# Reading a Helical Site on a DUF1330 Protein

What gives this site its character? A lysine stands out: its long, positively charged side chain lies among greasy and acidic neighbors, so it can offer both a surface to pack on and a charge to pair with. It belongs to a DUF1330 domain-containing protein from Citrobacter sp. C1, and the whole site is built from helices.

Target sequence: MFKKNLLVVLTACTLIFTSAAPAHSVEVTSHAYVIANYDIKDPTIYQKYKDVAGPLVQKYNGKVTVFNESVKAKEGRPHSLFAIAEFPSIEYAERFYNSPEYTAVKKLRVASTDGWVIITKGN

What meets it? A minibinder of 64 residues, which serves as the first baseline.

Starting design: DRIAEIDREMERLLRAMVAALQRDDRETEGAPREDRRRIERDFWREFDGLLAESRRLMAERARQ

Computed backbone of the complex, before any changes:
Amino acid sequence: MFKKNLLVVLTACTLIFTSAAPAHSVEVTSHAYVIANYDIKDPTIYQKYKDVAGPLVQKYNGKVTVFNESVKAKEGRPHSLFAIAEFPSIEYAERFYNSPEYTAVKKLRVASTDGWVIITKGN
Amino acid sequence: DRIAEIDREMERLLRAMVAALQRDDRETEGAPREDRRRIERDFWREFDGLLAESRRLMAERARQ
């Protein structure tokens, strides 16, 4: 009675393995995208925006993966310029967009273009 | 090495261009219309000078 009960209690406590690792060791974070579609109204100011914004995207761990000034519309009425900056996650994209640096720099884009910008997660 | 020096200088120039943009915003806020033209002229002169130097460094970097 003593040996069996003590062994079962010790085995149960030892074998509970409450430290069993989660099934997932690392969750892969989805990339996120800053997506822009606009027309250029002032090419001189817009070029200055590009020259400053490009390095700033890189500083925030982003990469411009799409940049086309003259997209081929299939449906609807998109603006002519389409761009995508890819970031490691939604948190990275938001940090870039809401940064003090980009808040200042984006005024050059707003002054020189007409259109829209969004942020979205990827799959 | 020269690429590392260029990258440090370009980062300094980026910060300076951002600071100029932020300063222009502060100085134009609430400024009379007659002062806004002068403030913006001084801003563009500073900003364009910084940008020209940044472009020169980018061109040099590409040759390394």

The distinctive lysine is the target's Lys48. In the starting design, Trp44, Phe47 and Leu51 on the binder's helix 2 pack on it, and Asp48 pairs with its charge. From helix 1, Leu21 packs on the target's Ala104, Val105 and Leu108. Structures and binding effects alike are computed, not measured, and may be mistaken.

## Glutamate in place of Asp42

What does one extra carbon do to an acidic side chain near the start of helix 2?

Result: The mutation is predicted to leave binding about the same, so the baseline stays. Neither Asp42 nor Glu42 holds a steady contact with the target. The charge is also unchanged, which probably leaves little to gain or lose.

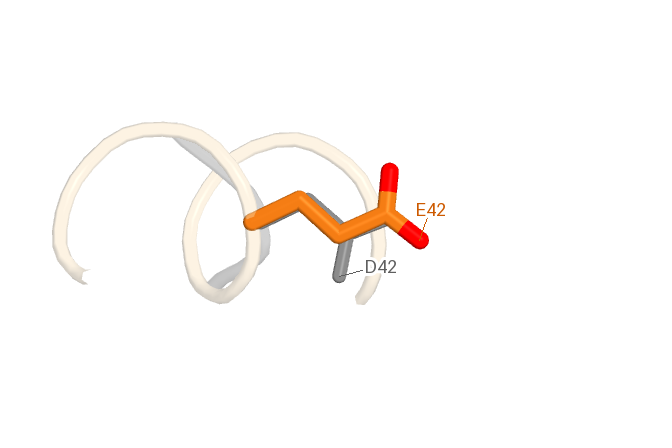
Close-up of glutamate in place of Asp42, with the old side chain gray, the new one orange and the target's residues blue; no target residue is close enough to be drawn. The close-ups each come from a single predicted structure, whose polar contacts are dashed; the text goes by what most predictions agree on, which may be fewer bonds.

## Serine in place of Asp25

Asp25, on helix 1, faces the target's Lys107. What if a small, neutral side chain takes over?

Result: Predicted binding hardly moves, and the baseline is kept. Asp25 packs on Lys107 and forms a salt bridge with it; Ser25 makes a hydrogen bond to the same lysine. One polar contact may be standing in for another.

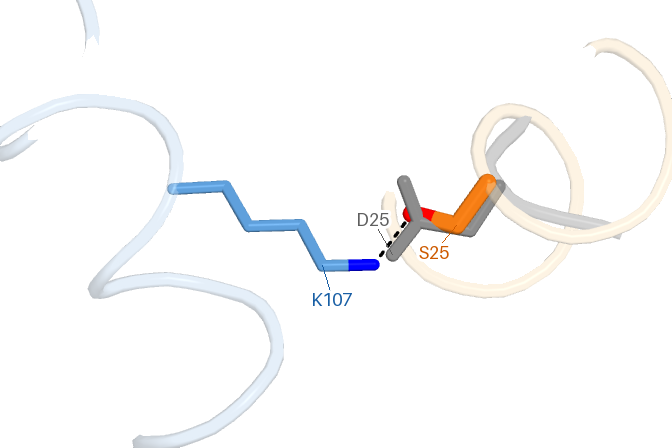
Close-up of serine in place of Asp25, with the target's Lys107.

## Tyrosine in place of Ser54

Ser54 sits on helix 2 without a steady partner. What might a large aromatic ring do there?

Result: This mutation is predicted to boost binding, and the design becomes the new baseline. Tyr54 packs on the target's Pro55, where Ser54 touches nothing steadily. Nearby, Phe47 trades Val52 for Leu108, and Leu51 loses its packing on Asp51. A likely reason for the gain is the greasy surface the ring adds beside a proline.

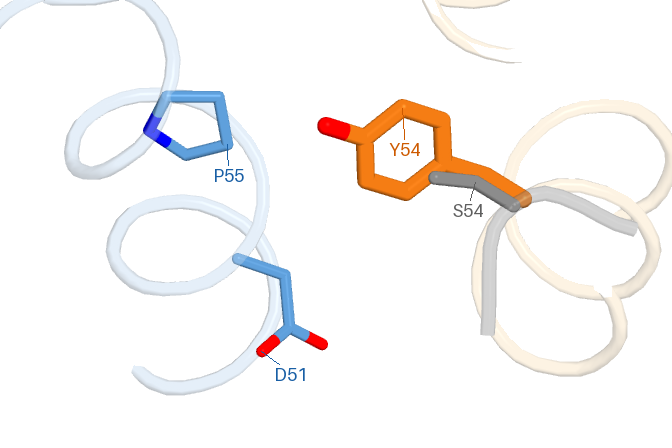
Close-up of tyrosine in place of Ser54, with the target's Asp51 and Pro55.

## Leucine in place of Glu11

Glu11, on helix 1, pairs with the target's Lys59. Does the design need that charge?

Result: Binding is predicted to stay about level, so the mutation is not carried forward. The salt bridge disappears, and Leu11 finds no steady contact to replace it. Leu51 regains Asp51, while Phe47 loses Leu108. The charge pair seems to contribute little, perhaps because it is exposed to water.

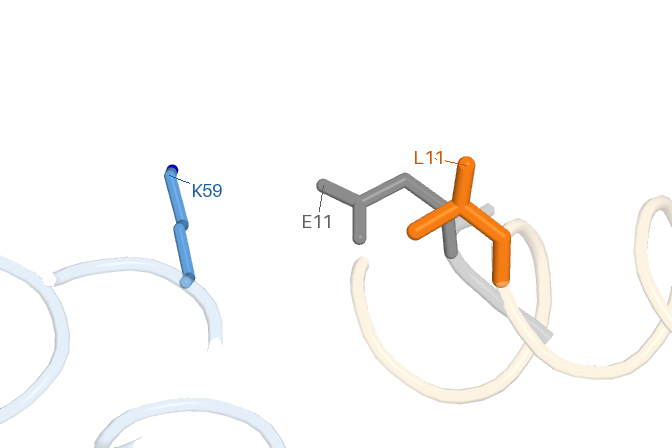
Close-up of leucine in place of Glu11, with the target's Lys59.

## Serine in place of Asp25, now beside Tyr54

Does the earlier swap at Asp25 behave differently in the new baseline?

Result: Again the prediction is no real change, and Asp25 remains. As before, packing and a salt bridge with the target's Lys107 give way to a hydrogen bond. The repeat fits the idea that either polar side chain can serve this lysine.

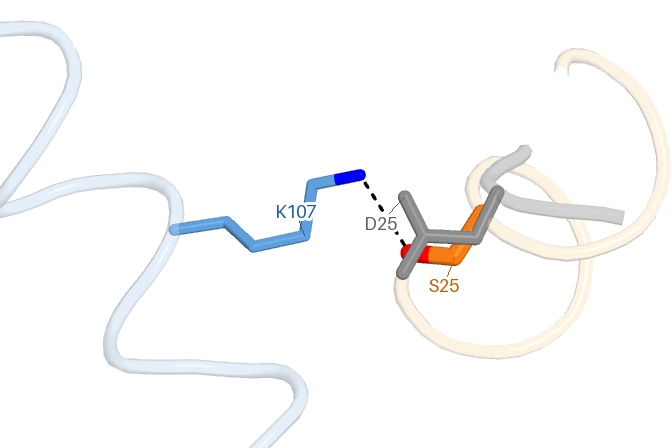
Close-up of serine in place of Asp25 in the newer baseline, with the target's Lys107.

## Tyrosine in place of Leu21

Leu21 lies at the heart of helix 1's contact surface. Can an aromatic ring with a polar tip fill its place?

Result: The mutation is predicted to diminish binding greatly, and the baseline stands. Leu21 packs on the target's Ala104, Val105 and Leu108; Tyr21 keeps Ala104 but swaps the other two for Thr103 and Lys107. The whole binder also shifts, and Met17 loses Val52. The larger, more polar side chain probably suits this greasy patch poorly.

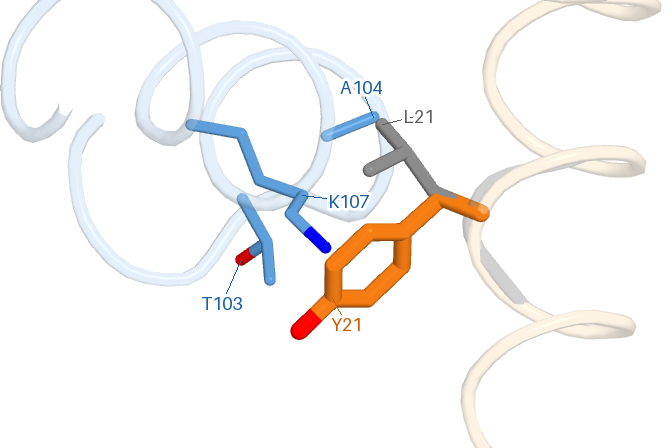
Close-up of tyrosine in place of Leu21, the old binder laid onto the new pose, with the target's Thr103, Ala104 and Lys107.

## Tyrosine in place of Leu51

Leu51, on helix 2, packs on the target's Lys48. What if the side chain there is both aromatic and polar?

Result: Binding is predicted to get a boost, and this design is the new baseline, now carrying Tyr54 and Tyr51. Tyr51 keeps Lys48, and adds packing and a hydrogen bond to Asp51. Elsewhere, Gln22 gains a hydrogen bond to the backbone of the target's Pro100, while Glu11 loses Lys59. Tyrosine's mix of ring and hydroxyl plausibly suits this lysine and aspartate pair.

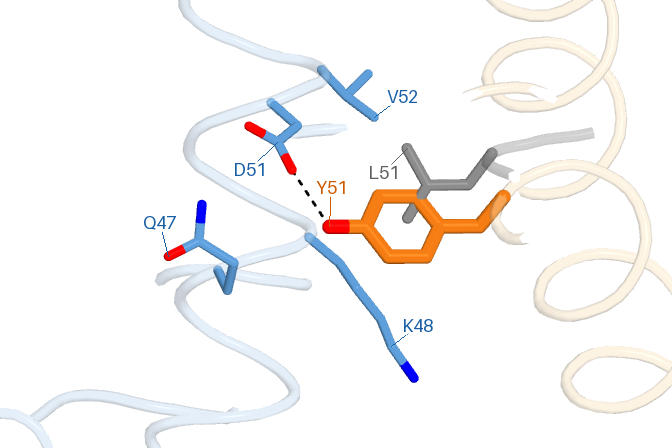
Close-up of tyrosine in place of Leu51, with the target's Gln47, Lys48, Asp51 and Val52.

## Isoleucine in place of Leu14

On helix 1, Leu14 packs on the target's Val52 and Pro55. Does the branching of a greasy side chain matter here?

Result: The two designs are predicted to bind about equally, so Leu14 stays. Ile14 packs on the same two residues, as might be expected from its equal size and greasiness. Gln22 loses its hydrogen bond to Pro100's backbone, without a visible penalty.

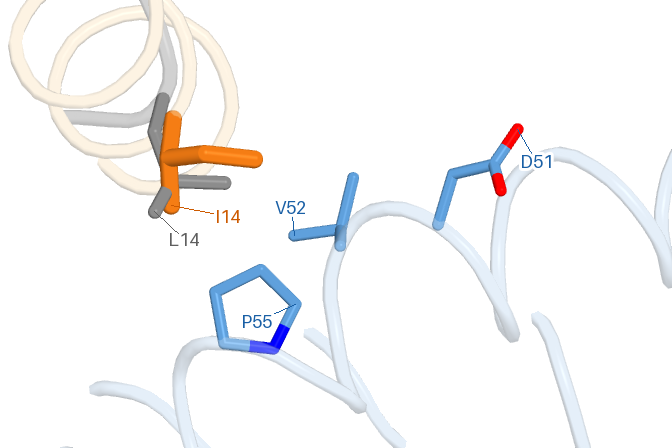
Close-up of isoleucine in place of Leu14, with the target's Asp51, Val52 and Pro55.

## Valine in place of Leu21

Back at Leu21, what happens if the side chain stays greasy but becomes shorter?

Result: A large drop in binding is predicted, and the mutation is dropped. Val21 reaches only Ala104, giving up Val105 and Leu108. Tyr54 gains a hydrogen bond to the backbone of Asp51, but this evidently does not compensate. The smaller side chain likely leaves part of the patch uncovered.

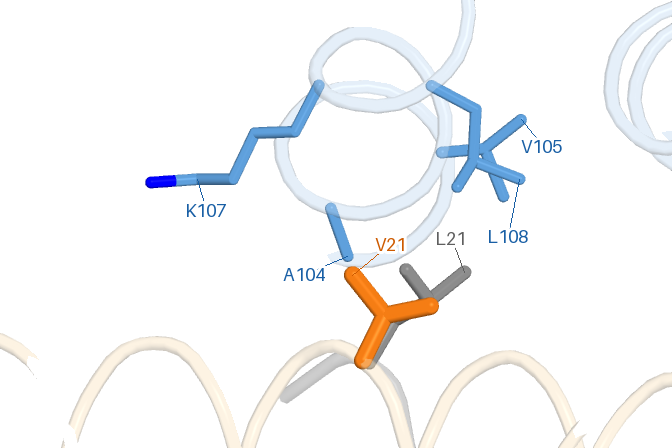
Close-up of valine in place of Leu21, with the target's Ala104, Val105, Lys107 and Leu108.

## Leucine in place of Gln22

Gln22, on helix 1, makes a hydrogen bond to the backbone of the target's Pro100. Would a greasy side chain of similar length do as well?

Result: It is predicted to diminish binding, and Gln22 is retained. Leu22 packs on Ala104 but cannot make the hydrogen bond. Losing that polar contact may contribute, though the Ile14 design loses it too and holds level.

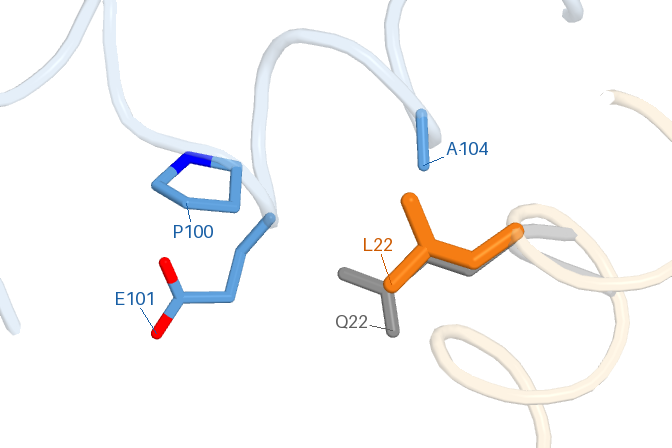
Close-up of leucine in place of Gln22, with the target's Pro100, Glu101 and Ala104.

## Leucine in place of Phe47

Phe47, on helix 2, packs on the target's Lys48 and Leu108. Is its ring needed, or will any greasy side chain serve?

Result: Predicted binding falls sharply, so the baseline keeps its phenylalanine. Leu47 still packs on Lys48 but loses Leu108, while Tyr51 picks up Gln47. The smaller side chain, lacking a ring, probably covers too little of the site.

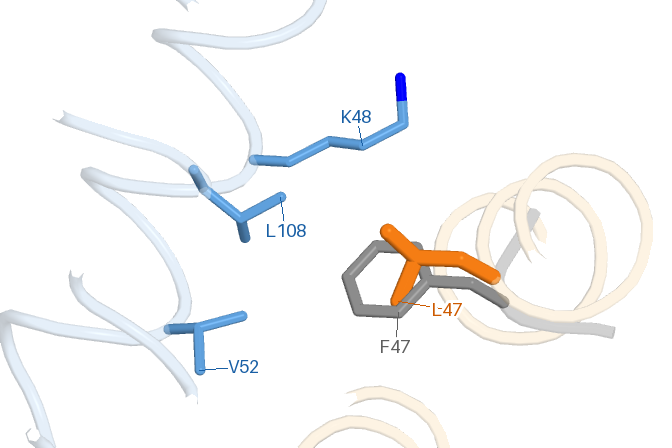
Close-up of leucine in place of Phe47, with the target's Lys48, Val52 and Leu108.

## Aspartate in place of Tyr51

Tyr51 sits between a target lysine and a target aspartate. Which neighbor would a negative charge answer to?

Result: The mutation is predicted to diminish binding, and Tyr51 remains. Its packing on Lys48 and Asp51 vanishes, as does the hydrogen bond to Asp51. Asp51 of the binder instead lies near Asp51 of the target, and the two like charges probably repel.

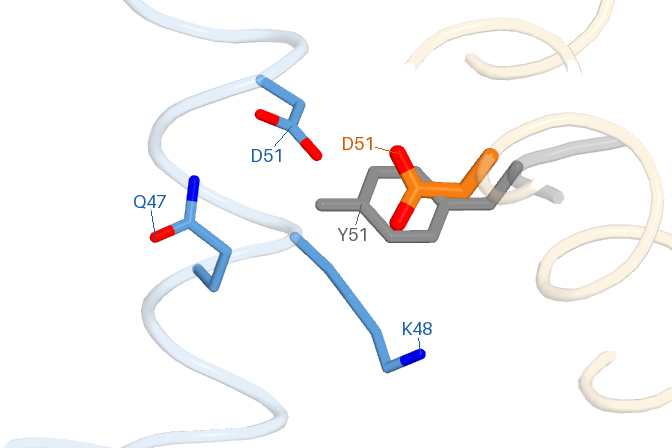
Close-up of aspartate in place of Tyr51, with the target's Gln47, Lys48 and Asp51.

## Threonine in place of Val18

Val18, on helix 1, packs on the target's Glu101. What does a side chain of nearly the same shape, but more polar, do?

Result: Weaker binding is predicted, and Val18 is kept. Thr18 still packs on Glu101, while Gln22 loses its hydrogen bond to Pro100's backbone. Threonine's added polarity may be the cost in a packed position.

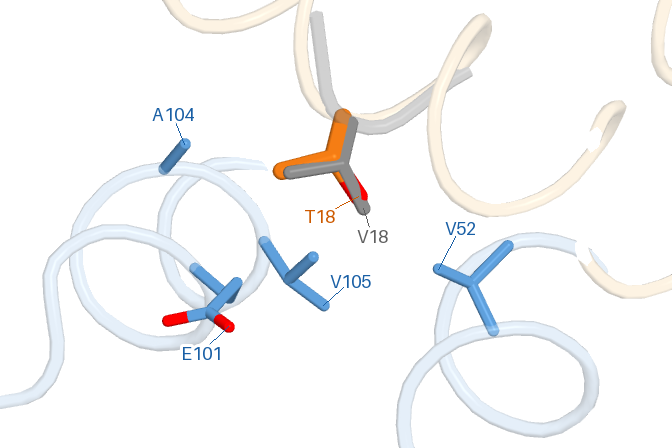
Close-up of threonine in place of Val18, with the target's Val52, Glu101, Ala104 and Val105.

## Phenylalanine in place of Tyr51

What if Tyr51 keeps its ring and loses only its hydroxyl?

Result: This is predicted to diminish binding by a wide margin, so the baseline holds. Phe51 still packs on Lys48 and Asp51, but its hydrogen bond to Asp51 is gone, and so is Gln22's to Pro100. The missing hydroxyl is a likely factor. Why this design ranks so low when it keeps the packing is not clear from the contacts.

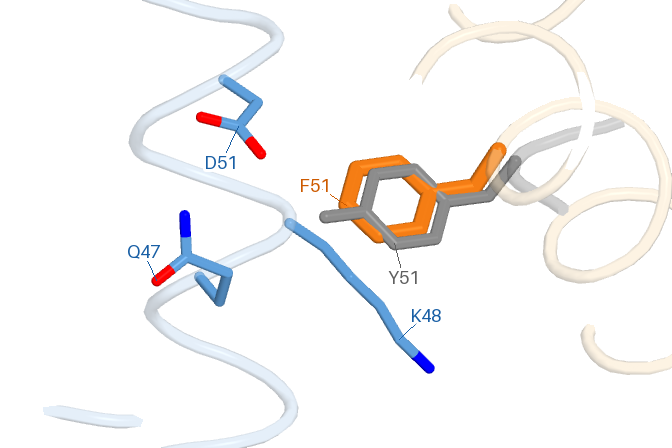
Close-up of phenylalanine in place of Tyr51, with the target's Gln47, Lys48 and Asp51.

## Tryptophan in place of Leu21

Can the largest aromatic side chain work where Leu21 sits?

Result: Binding is again predicted to drop a great deal, and Leu21 survives. Trp21 packs on Ala104, Lys107 and Leu108 but misses Val105. Arg55 loses its salt bridge with Asp51, Gln22 loses Pro100, and Glu11 comes near the like-charged Glu101 even as it pairs with Lys59. The ring is probably too bulky for this spot.

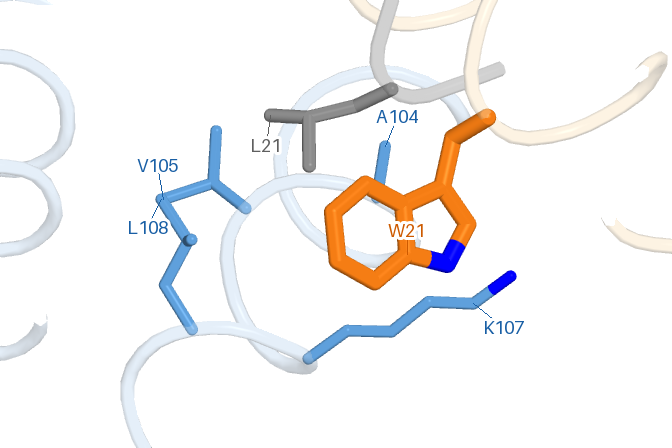
Close-up of tryptophan in place of Leu21, with the target's Ala104, Val105, Lys107 and Leu108.

## Methionine in place of Leu14

Does a longer, more flexible greasy side chain suit Leu14's position?

Result: The mutation is predicted to diminish binding, leaving the baseline as it was. Met14 packs on Val52 and Pro55 just as Leu14 does, so the contacts do not explain the loss.

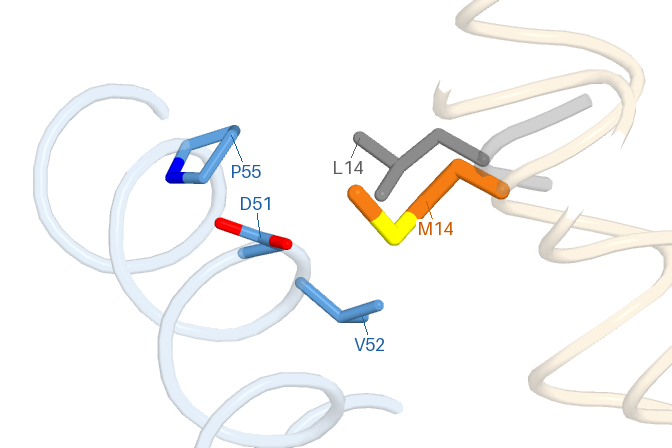
Close-up of methionine in place of Leu14, with the target's Asp51, Val52 and Pro55.

## The best design

Which design leads at the end? It is the starting design with tyrosine in place of both Ser54 and Leu51, and it is predicted to bind far better than the start.

Final design: DRIAEIDREMERLLRAMVAALQRDDRETEGAPREDRRRIERDFWREFDGLYAEYRRLMAERARQ

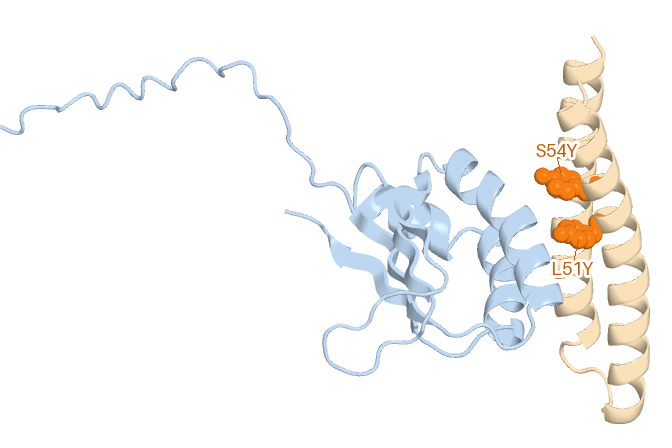
The whole final complex, target pale blue and binder pale orange, with the side chains that differ from the start as orange spheres.

## What this target wants from a binder

Which positions carry the interface? The predictions favor leucine at 21, facing the target's Ala104, Val105 and Leu108: valine, tyrosine and tryptophan all fare far worse, and all lose Val105. They also favor phenylalanine at 47, against Lys48 and Leu108, over the smaller leucine.

Where does polarity help? At 51, tyrosine, which pairs a ring with a hydrogen bond to the target's Asp51, is favored over leucine, phenylalanine and aspartate. Gln22 is favored over leucine, though its hydrogen bond to Pro100's backbone comes and goes. Near Lys107, aspartate and serine serve about equally.

What suits the edges? Tyrosine at 54 is favored over serine, although its packing on Pro55 is not among the steady contacts of the final model. Position 14 accepts leucine or isoleucine but not methionine, and 18 prefers valine to threonine.

What is best avoided? The predictions advise against resizing Leu21, shrinking Phe47, or placing a negative charge beside the target's Asp51. They offer little reason to spend effort on positions 11 and 42, where the swaps tried change almost nothing.